# Mutating a nanobody against the arabinose operon regulatory protein

The target was the arabinose operon regulatory protein of Klebsiella pneumoniae.

Target sequence: MPTTHGLTPSATILTPHIAQEVKIETLAAMVFISPSRLAHLFKNELGQTVYAWRETQRINRARWLIQSTSLPLNKIALSVGYSDPVYFTRLFRKHNGIPPGEYRKRYAEMKG

Starting nanobody, numbered sequentially rather than by an antibody scheme: QVQLVETGGGLVQAGGSLRLSCATSGFTFSNSFMGWYRQAPGKERELVASIIAGRIKIYADSVKGRFTISRDNAKNTISLEMNSLKPDDTAVYYCNILRLGGGIYQNWGQGTQVTVSS

All structures and effects on binding were predicted by computer, and none was measured.

1. The first mutant of the nanobody combined Phe33Gln in CDR1 with Ile56Phe in CDR2. Phe33 had rested against target Leu27, Val31, Leu38, Phe42 and Trp53, and Ile56 against target Leu41, Glu45 and Leu46. The mutant was a far poorer predicted binder, so the starting design remained the parent sequence. It could not be placed reliably on the target. A polar amide probably suited the hydrophobic patch around Phe33 badly, although the larger ring at position 56 may also have contributed.

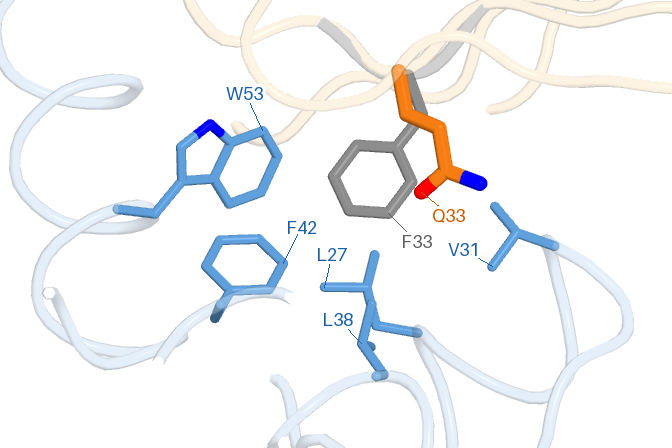
Phe33Gln is laid onto the parent's pose beside target Leu27, Val31, Leu38, Phe42 and Trp53, with the old side chain gray, the new one orange and target residues blue. In every panel, a dashed line is a polar contact in that particular model; the description keeps to bonds found in a majority of the models.

2. Arg55Tyr in CDR2 was paired with Gln106Met in CDR3. Arg55 had touched target Leu46, while Gln106 had lain against target Met30 and hydrogen-bonded to its backbone. This mutant ranked about level with the parent sequence, which was kept. Tyr55 still met target Leu46, and Met106 lost the hydrogen bond but touched target Thr12 as well as Met30. Binder Phe33 and Leu98 lost contact with target Leu27. The gains and losses may have roughly cancelled.

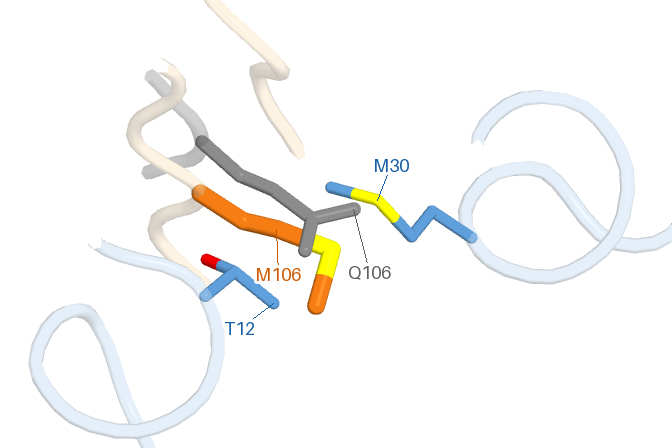
Gln106Met is shown with target Thr12 and Met30.

3. Phe33Val came with the framework mutation Ile58Leu. Phe33 had spanned the hydrophobic patch that includes target Val31, Phe42 and Trp53, and Ile58 had contacted target Ile33 and Leu41. The pair came out behind in the prediction and was dropped. Leu58 kept the same partners, but Val33 reached only target Trp53. Elsewhere, the framework gained contacts and binder Gln106 lost its hydrogen bond. Valine is hydrophobic but was probably too short to cover the surface that the ring had covered.

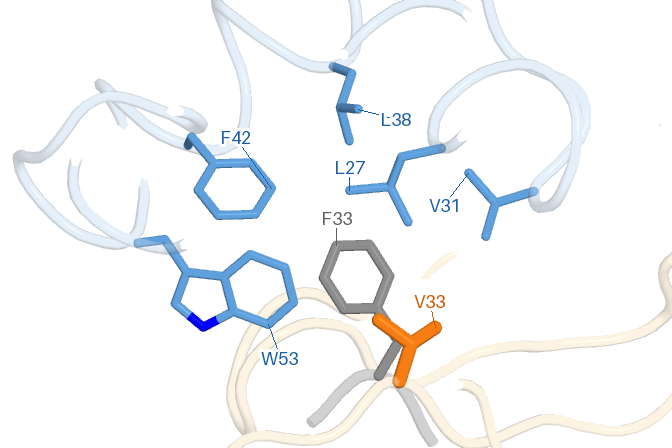
Phe33Val is shown among target Leu27, Val31, Leu38, Phe42 and Trp53.

4. The next mutations were Met34Pro in CDR1 and Leu100His in CDR3. Met34 had made no lasting contact with the target, whereas Leu100 had leaned on target Trp53 and Gln57. The mutant ranked lower, and the parent sequence stood. No dependable pose emerged, so contacts could not explain the result. Proline, which lacks a backbone amide hydrogen, may have disturbed the strand beside binder Phe33, or histidine may have been too polar for its site.

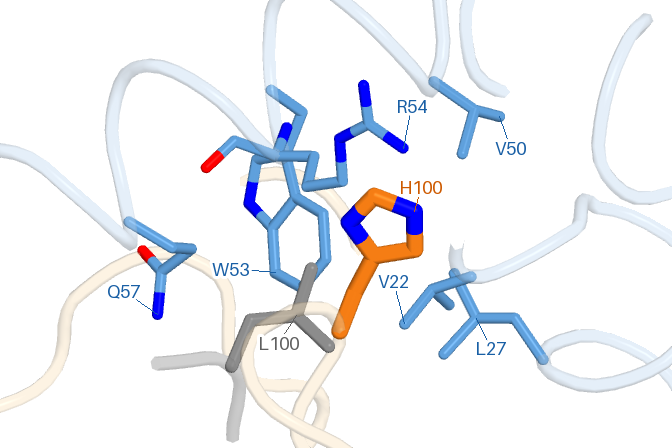
Leu100His is laid onto the parent's pose, with target Val22, Leu27, Val50, Trp53, Arg54 and Gln57.

5. Asn31Tyr in CDR1 and Gly102Leu in CDR3 both added bulk. Asn31 had contacted target Trp53 and Gln57, and Gly102 had only grazed target Arg58, Ser79, Val80 and Gly81. The prediction was essentially unchanged, and neither mutation was kept. In a shifted pose, Tyr31 met target Gln57 and Arg61, Leu102 met target Val80, and binder Leu100 reached target Leu27. There seemed to be room for larger side chains here, but no net benefit from this pair.

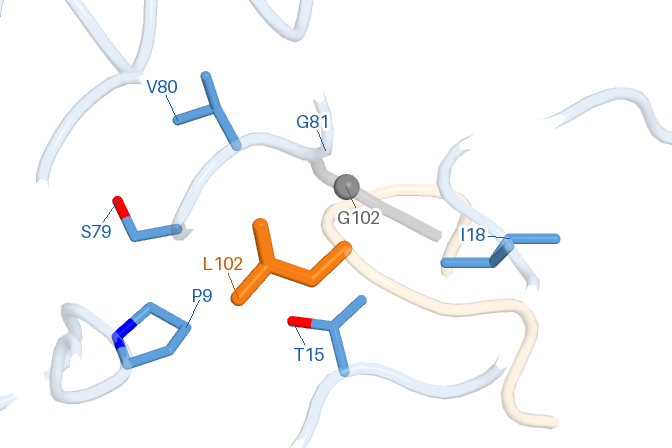
Gly102Leu is shown with target Pro9, Thr15, Ile18, Ser79, Val80 and Gly81.

6. Ile58Arg was made alone, at the framework residue that had sat against target Ile33 and Leu41. The mutant fell far behind in the prediction and was discarded. The model found no trustworthy pose for it. A long, charged side chain probably matched these aliphatic partners poorly, and nearby target Arg37 may have repelled it. Leucine at this position had preserved the contacts in mutant 3, which fits a preference for a nonpolar residue.

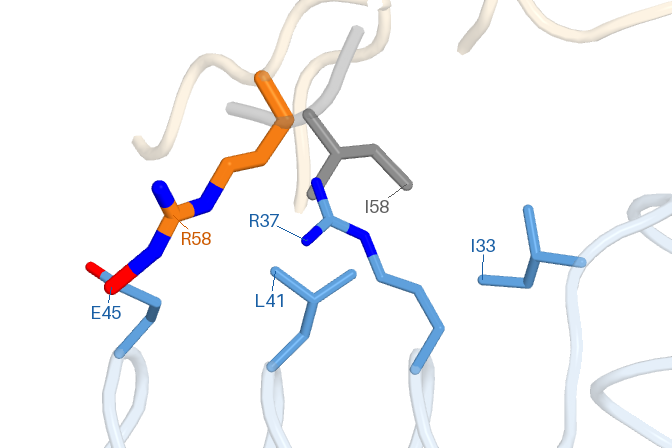
Ile58Arg is shown with target Ile33, Arg37, Leu41 and Glu45.

7. Arg55Val in CDR2 was combined with Gly102Phe in CDR3. Arg55 had rested on target Leu46, and Gly102 had skimmed target Arg58 and the stretch from Ser79 to Gly81. This mutant was a better predicted binder and became the parent sequence. Val55 scarcely reached target Leu46, while Phe102 settled against target Val80. Binder Arg45 and Ile104 gained contacts with target Phe32 and Arg54, respectively, and binder Phe33 and Leu98 lost target Leu27. Covering target Val80 may have helped, but leucine had touched it in mutant 5 without a net gain, so removing the arginine could have mattered as much.

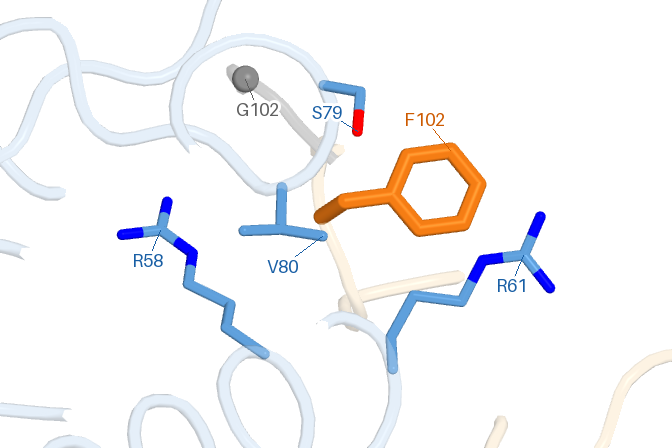
Gly102Phe is shown with the old binder laid onto the new pose, near target Arg58, Arg61, Ser79 and Val80.

8. Leu100Ile and Gly103Trp both altered CDR3. Leu100 had lain against target Trp53, with a backbone hydrogen bond to target Arg54, which Gly103 had brushed. The mutant ranked lower and was not retained. The pose shifted: Trp103 reached target Ile18 and Arg61, Ile100 had no stable partner, and binder Phe33 and Tyr37 lost target Phe42 and Val31, respectively. Either the bulky indole or isoleucine's branching near the backbone may have pulled the nanobody out of position.

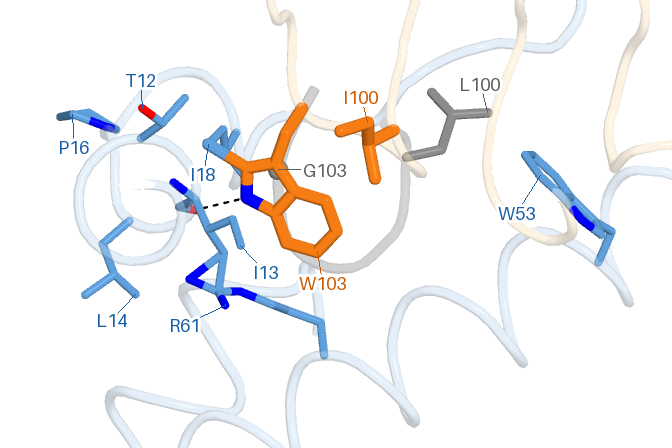
Gly103Trp and Leu100Ile are shown with target residues including Leu14, Ile18, Trp53 and Arg61.

9. Ile104Leu changed a CDR3 residue that had contacted target Val22, Met30 and Arg54. It came out neither ahead nor behind, and the parent sequence was unchanged. Leu104 kept target Val22 and Met30 but left Arg54, which gained a backbone hydrogen bond with binder Gly103. The site apparently accepted either aliphatic shape.

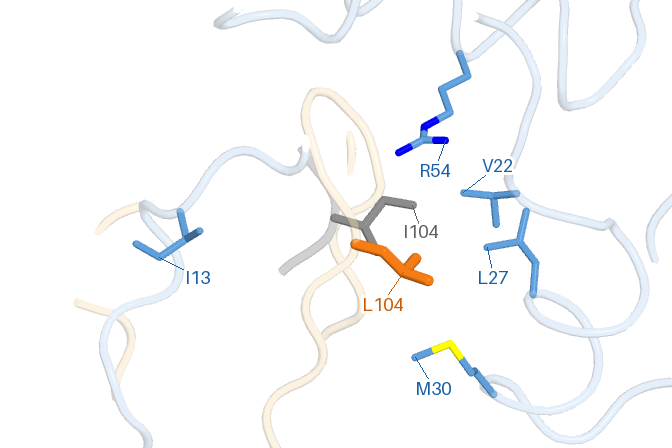
Ile104Leu is shown with target Ile13, Val22, Leu27, Met30 and Arg54.

10. Gly101Ile added a side chain to a CDR3 residue that had made only a backbone hydrogen bond to target Arg58. The mutant ranked higher and was adopted as the parent sequence. With a shift in pose, Ile101 lay against target Trp53 and Gln57 and made backbone hydrogen bonds to target Arg54 and Arg58. Binder Phe102 also gained target Arg58, while binder Ile104 lost target Arg54. Because the mutation was made alone, the gain belonged to it. Isoleucine probably buried more of the target helix while stiffening a flexible loop.

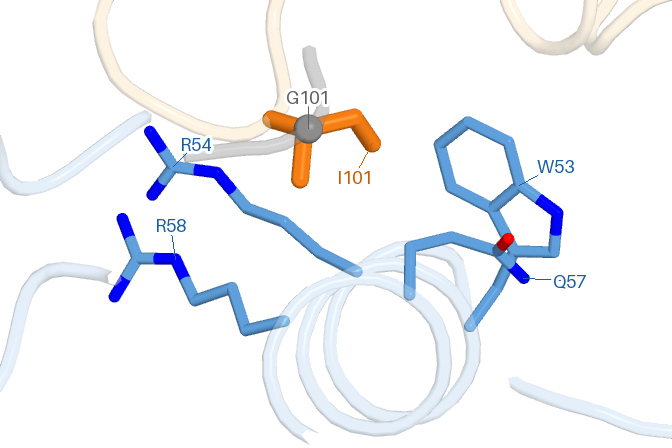
Gly101Ile is shown with target Trp53, Arg54, Gln57 and Arg58.

11. Phe33Leu was paired with Leu100Tyr. Phe33 had touched target Val31, Phe42 and Trp53, and Leu100 had touched target Leu27 and Trp53 while hydrogen-bonding through its backbone to target Arg54. The result was a much poorer predicted binder, which was set aside. It adopted a different pose, with Leu33 on target Val31 alone and Tyr100 on target Leu14. Removing a ring at one site and adding one at the other probably spoiled the fit, though the effects could not be separated.

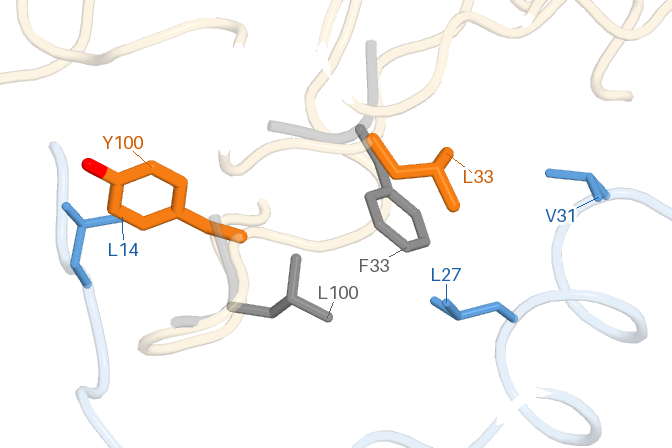
Phe33Leu and Leu100Tyr are shown with the old binder laid onto the new pose, beside target Leu14, Leu27 and Val31.

12. Ala53Phe in CDR2 accompanied Leu98Phe in CDR3. Ala53 had nestled against target Phe42 and Trp53, and Leu98 against target Met30. This mutant ranked far lower, leaving the parent sequence in place. Its pose was too uncertain to interpret. One plausible cause was crowding, since a site that fits alanine's methyl group may have no space for a ring, but Phe98 could also have been responsible.

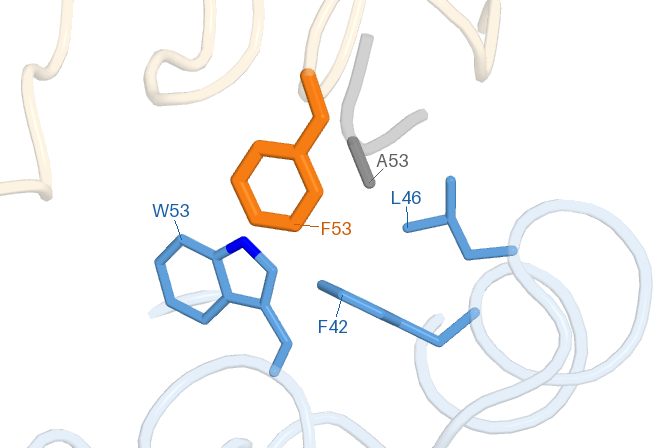
Ala53Phe is shown with target Phe42, Leu46 and Trp53.

13. Asn31Pro was made together with Phe102Gly, which restored the original glycine. Asn31 had touched target Trp53 and hydrogen-bonded to target Gln57, and Phe102 had contacted target Arg58, Arg61 and Val80. The mutant came out ahead in the prediction, and both mutations entered the parent sequence. Pro31 had no persistent contact, and Gly102 only brushed the target. However, binder Phe29 gained target Arg61 and Trp64, and binder Ser32 met target Trp53 as binder Phe33 and Leu100 left it. Proline may have reshaped CDR1 to present its neighbours better, although its effect was not isolated from the glycine's.

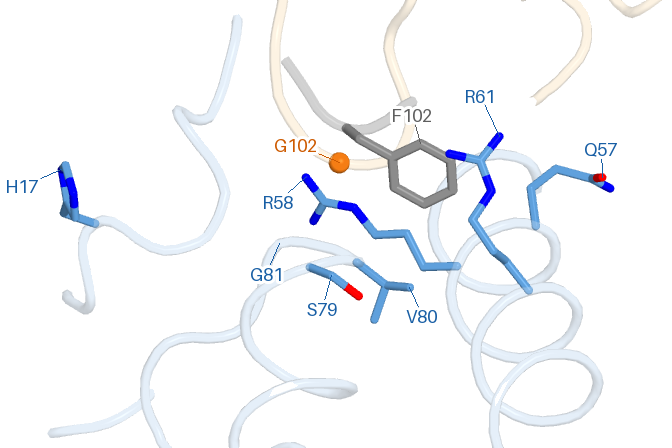
Phe102Gly is shown with target residues including Arg58, Arg61, Ser79, Val80 and Gly81.

14. Leu100Gln and Gly102Trp were introduced in CDR3. Leu100 had rested on target Leu27, with a backbone hydrogen bond to target Arg54, and Gly102 had lightly touched target Arg61 and Ser79 to Gly81. The mutant ranked far below the parent sequence and was dropped. In a different pose, Gln100 met target Met30 and Trp102 only grazed target Gln20. Since leucine and phenylalanine had been tolerated at position 102, the loss of Leu100 seemed the likelier cause, though tryptophan is larger than either.

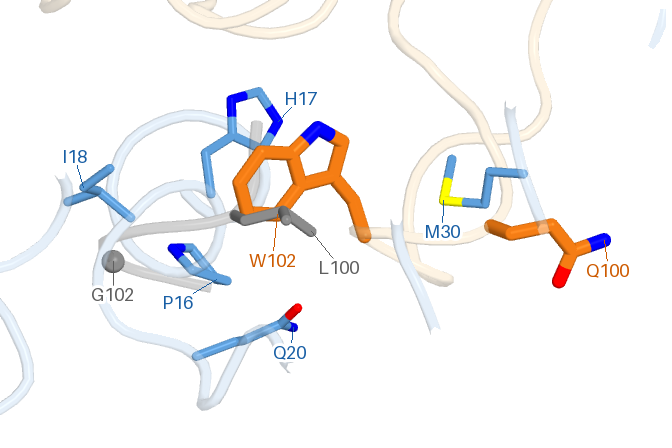
Gly102Trp and Leu100Gln are shown with the old binder laid onto the new pose, near target Pro16, His17, Ile18, Gln20 and Met30.

15. Phe33Leu was next combined with Gly103Ser in CDR3. Phe33 had contacted target Val31, Leu38 and Phe42, while Gly103 had just reached target Arg54. The prediction put this mutant far behind, and it was not kept. The pose shifted, leaving Leu33 with only target Val31 and Ser103 faintly touching target Leu14 and Ala19. Binder Tyr37 lost target Val31 and Phe32, which met binder Leu47 instead. The resemblance to mutant 11 suggested that leucine could not stand in for the ring, although serine may also have restricted the loop.

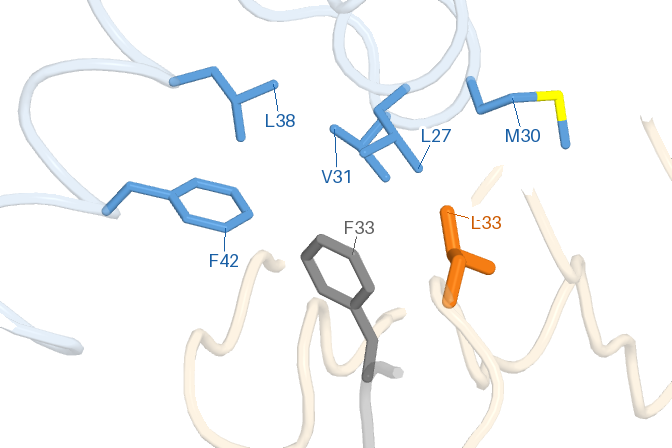
Phe33Leu is shown with target Leu27, Met30, Val31, Leu38 and Phe42.

16. Leu100Gln and Ile101Thr made adjacent CDR3 residues polar. Leu100 had touched target Leu27, and Ile101 had lain along target Trp53, Gln57, Arg58 and Arg61, with their backbones bonded to target Arg54 and Arg58, respectively. The mutant was a far poorer predicted binder, so the parent sequence stayed. In a shifted pose, Gln100 hydrogen-bonded to the backbone of target Gln20 and Val22, Thr101 made no consistent contact, and binder Phe33 lost target Leu38 and Phe42. The new polar bonds apparently did not make up for the lost hydrophobic packing.

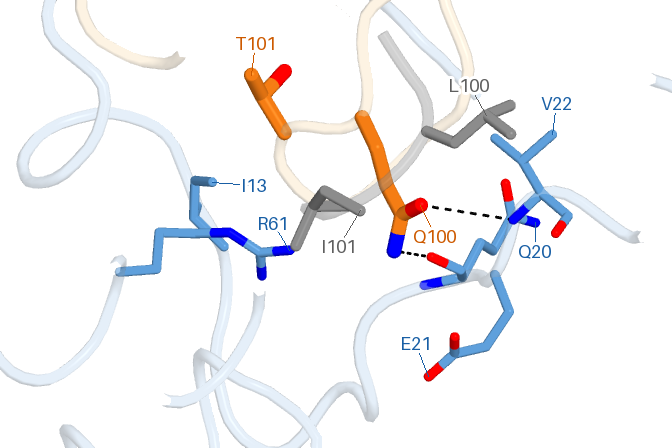
Leu100Gln and Ile101Thr are shown with the old binder laid onto the new pose, beside target Ile13, Gln20, Glu21, Val22 and Arg61.

The best design overall was mutant 13, which differed from the start by Asn31Pro, Arg55Val and Gly101Ile. It was a far better predicted binder than the starting nanobody, and its interface was modelled with confidence.

Final sequence: QVQLVETGGGLVQAGGSLRLSCATSGFTFSPSFMGWYRQAPGKERELVASIIAGVIKIYADSVKGRFTISRDNAKNTISLEMNSLKPDDTAVYYCNILRLIGGIYQNWGQGTQVTVSS

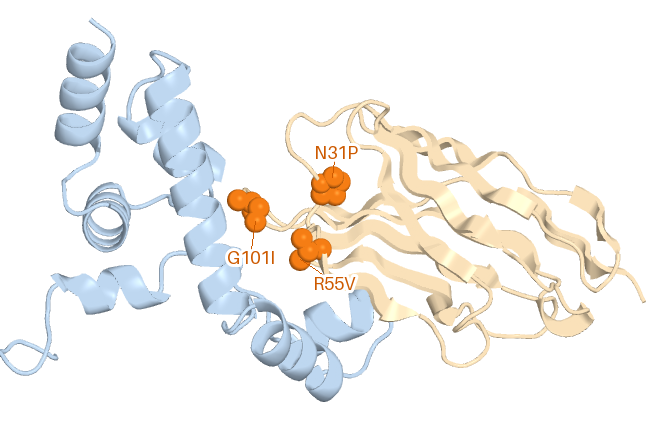
The final complex is shown with the target pale blue, the binder pale orange and the side chains from Asn31Pro, Arg55Val and Gly101Ile as orange spheres.

The predictions favored a binder that covered the target's largely helical surface with closely fitting hydrophobic side chains. Binder Phe33 lay on target Val31, Leu38 and Phe42, and binder Leu100 on target Leu27. Every mutant that replaced either ranked lower, though each carried a second mutation. The clearest gain came from binder Ile101, along the target helix from Trp53 to Arg61. Nonpolar residues also suited binder position 58, facing target Ile33 and Leu41, and position 104, facing target Val22 and Met30. Around these, binder Ile52 and Ala53 met target Phe42, binder Phe29 met target Trp64, and binder Tyr37 and Gln106 hydrogen-bonded to the target backbone at Val31 and Met30.

Binder positions 31, 55 and 102 allowed more variety, with proline, valine and glycine in the best design. The predictions disfavored arginine at 58 and, less certainly because the mutations came in pairs, smaller residues at 33, polar residues at 100 and 101, proline at 34, and aromatic rings at 53, 56, 98 and 103.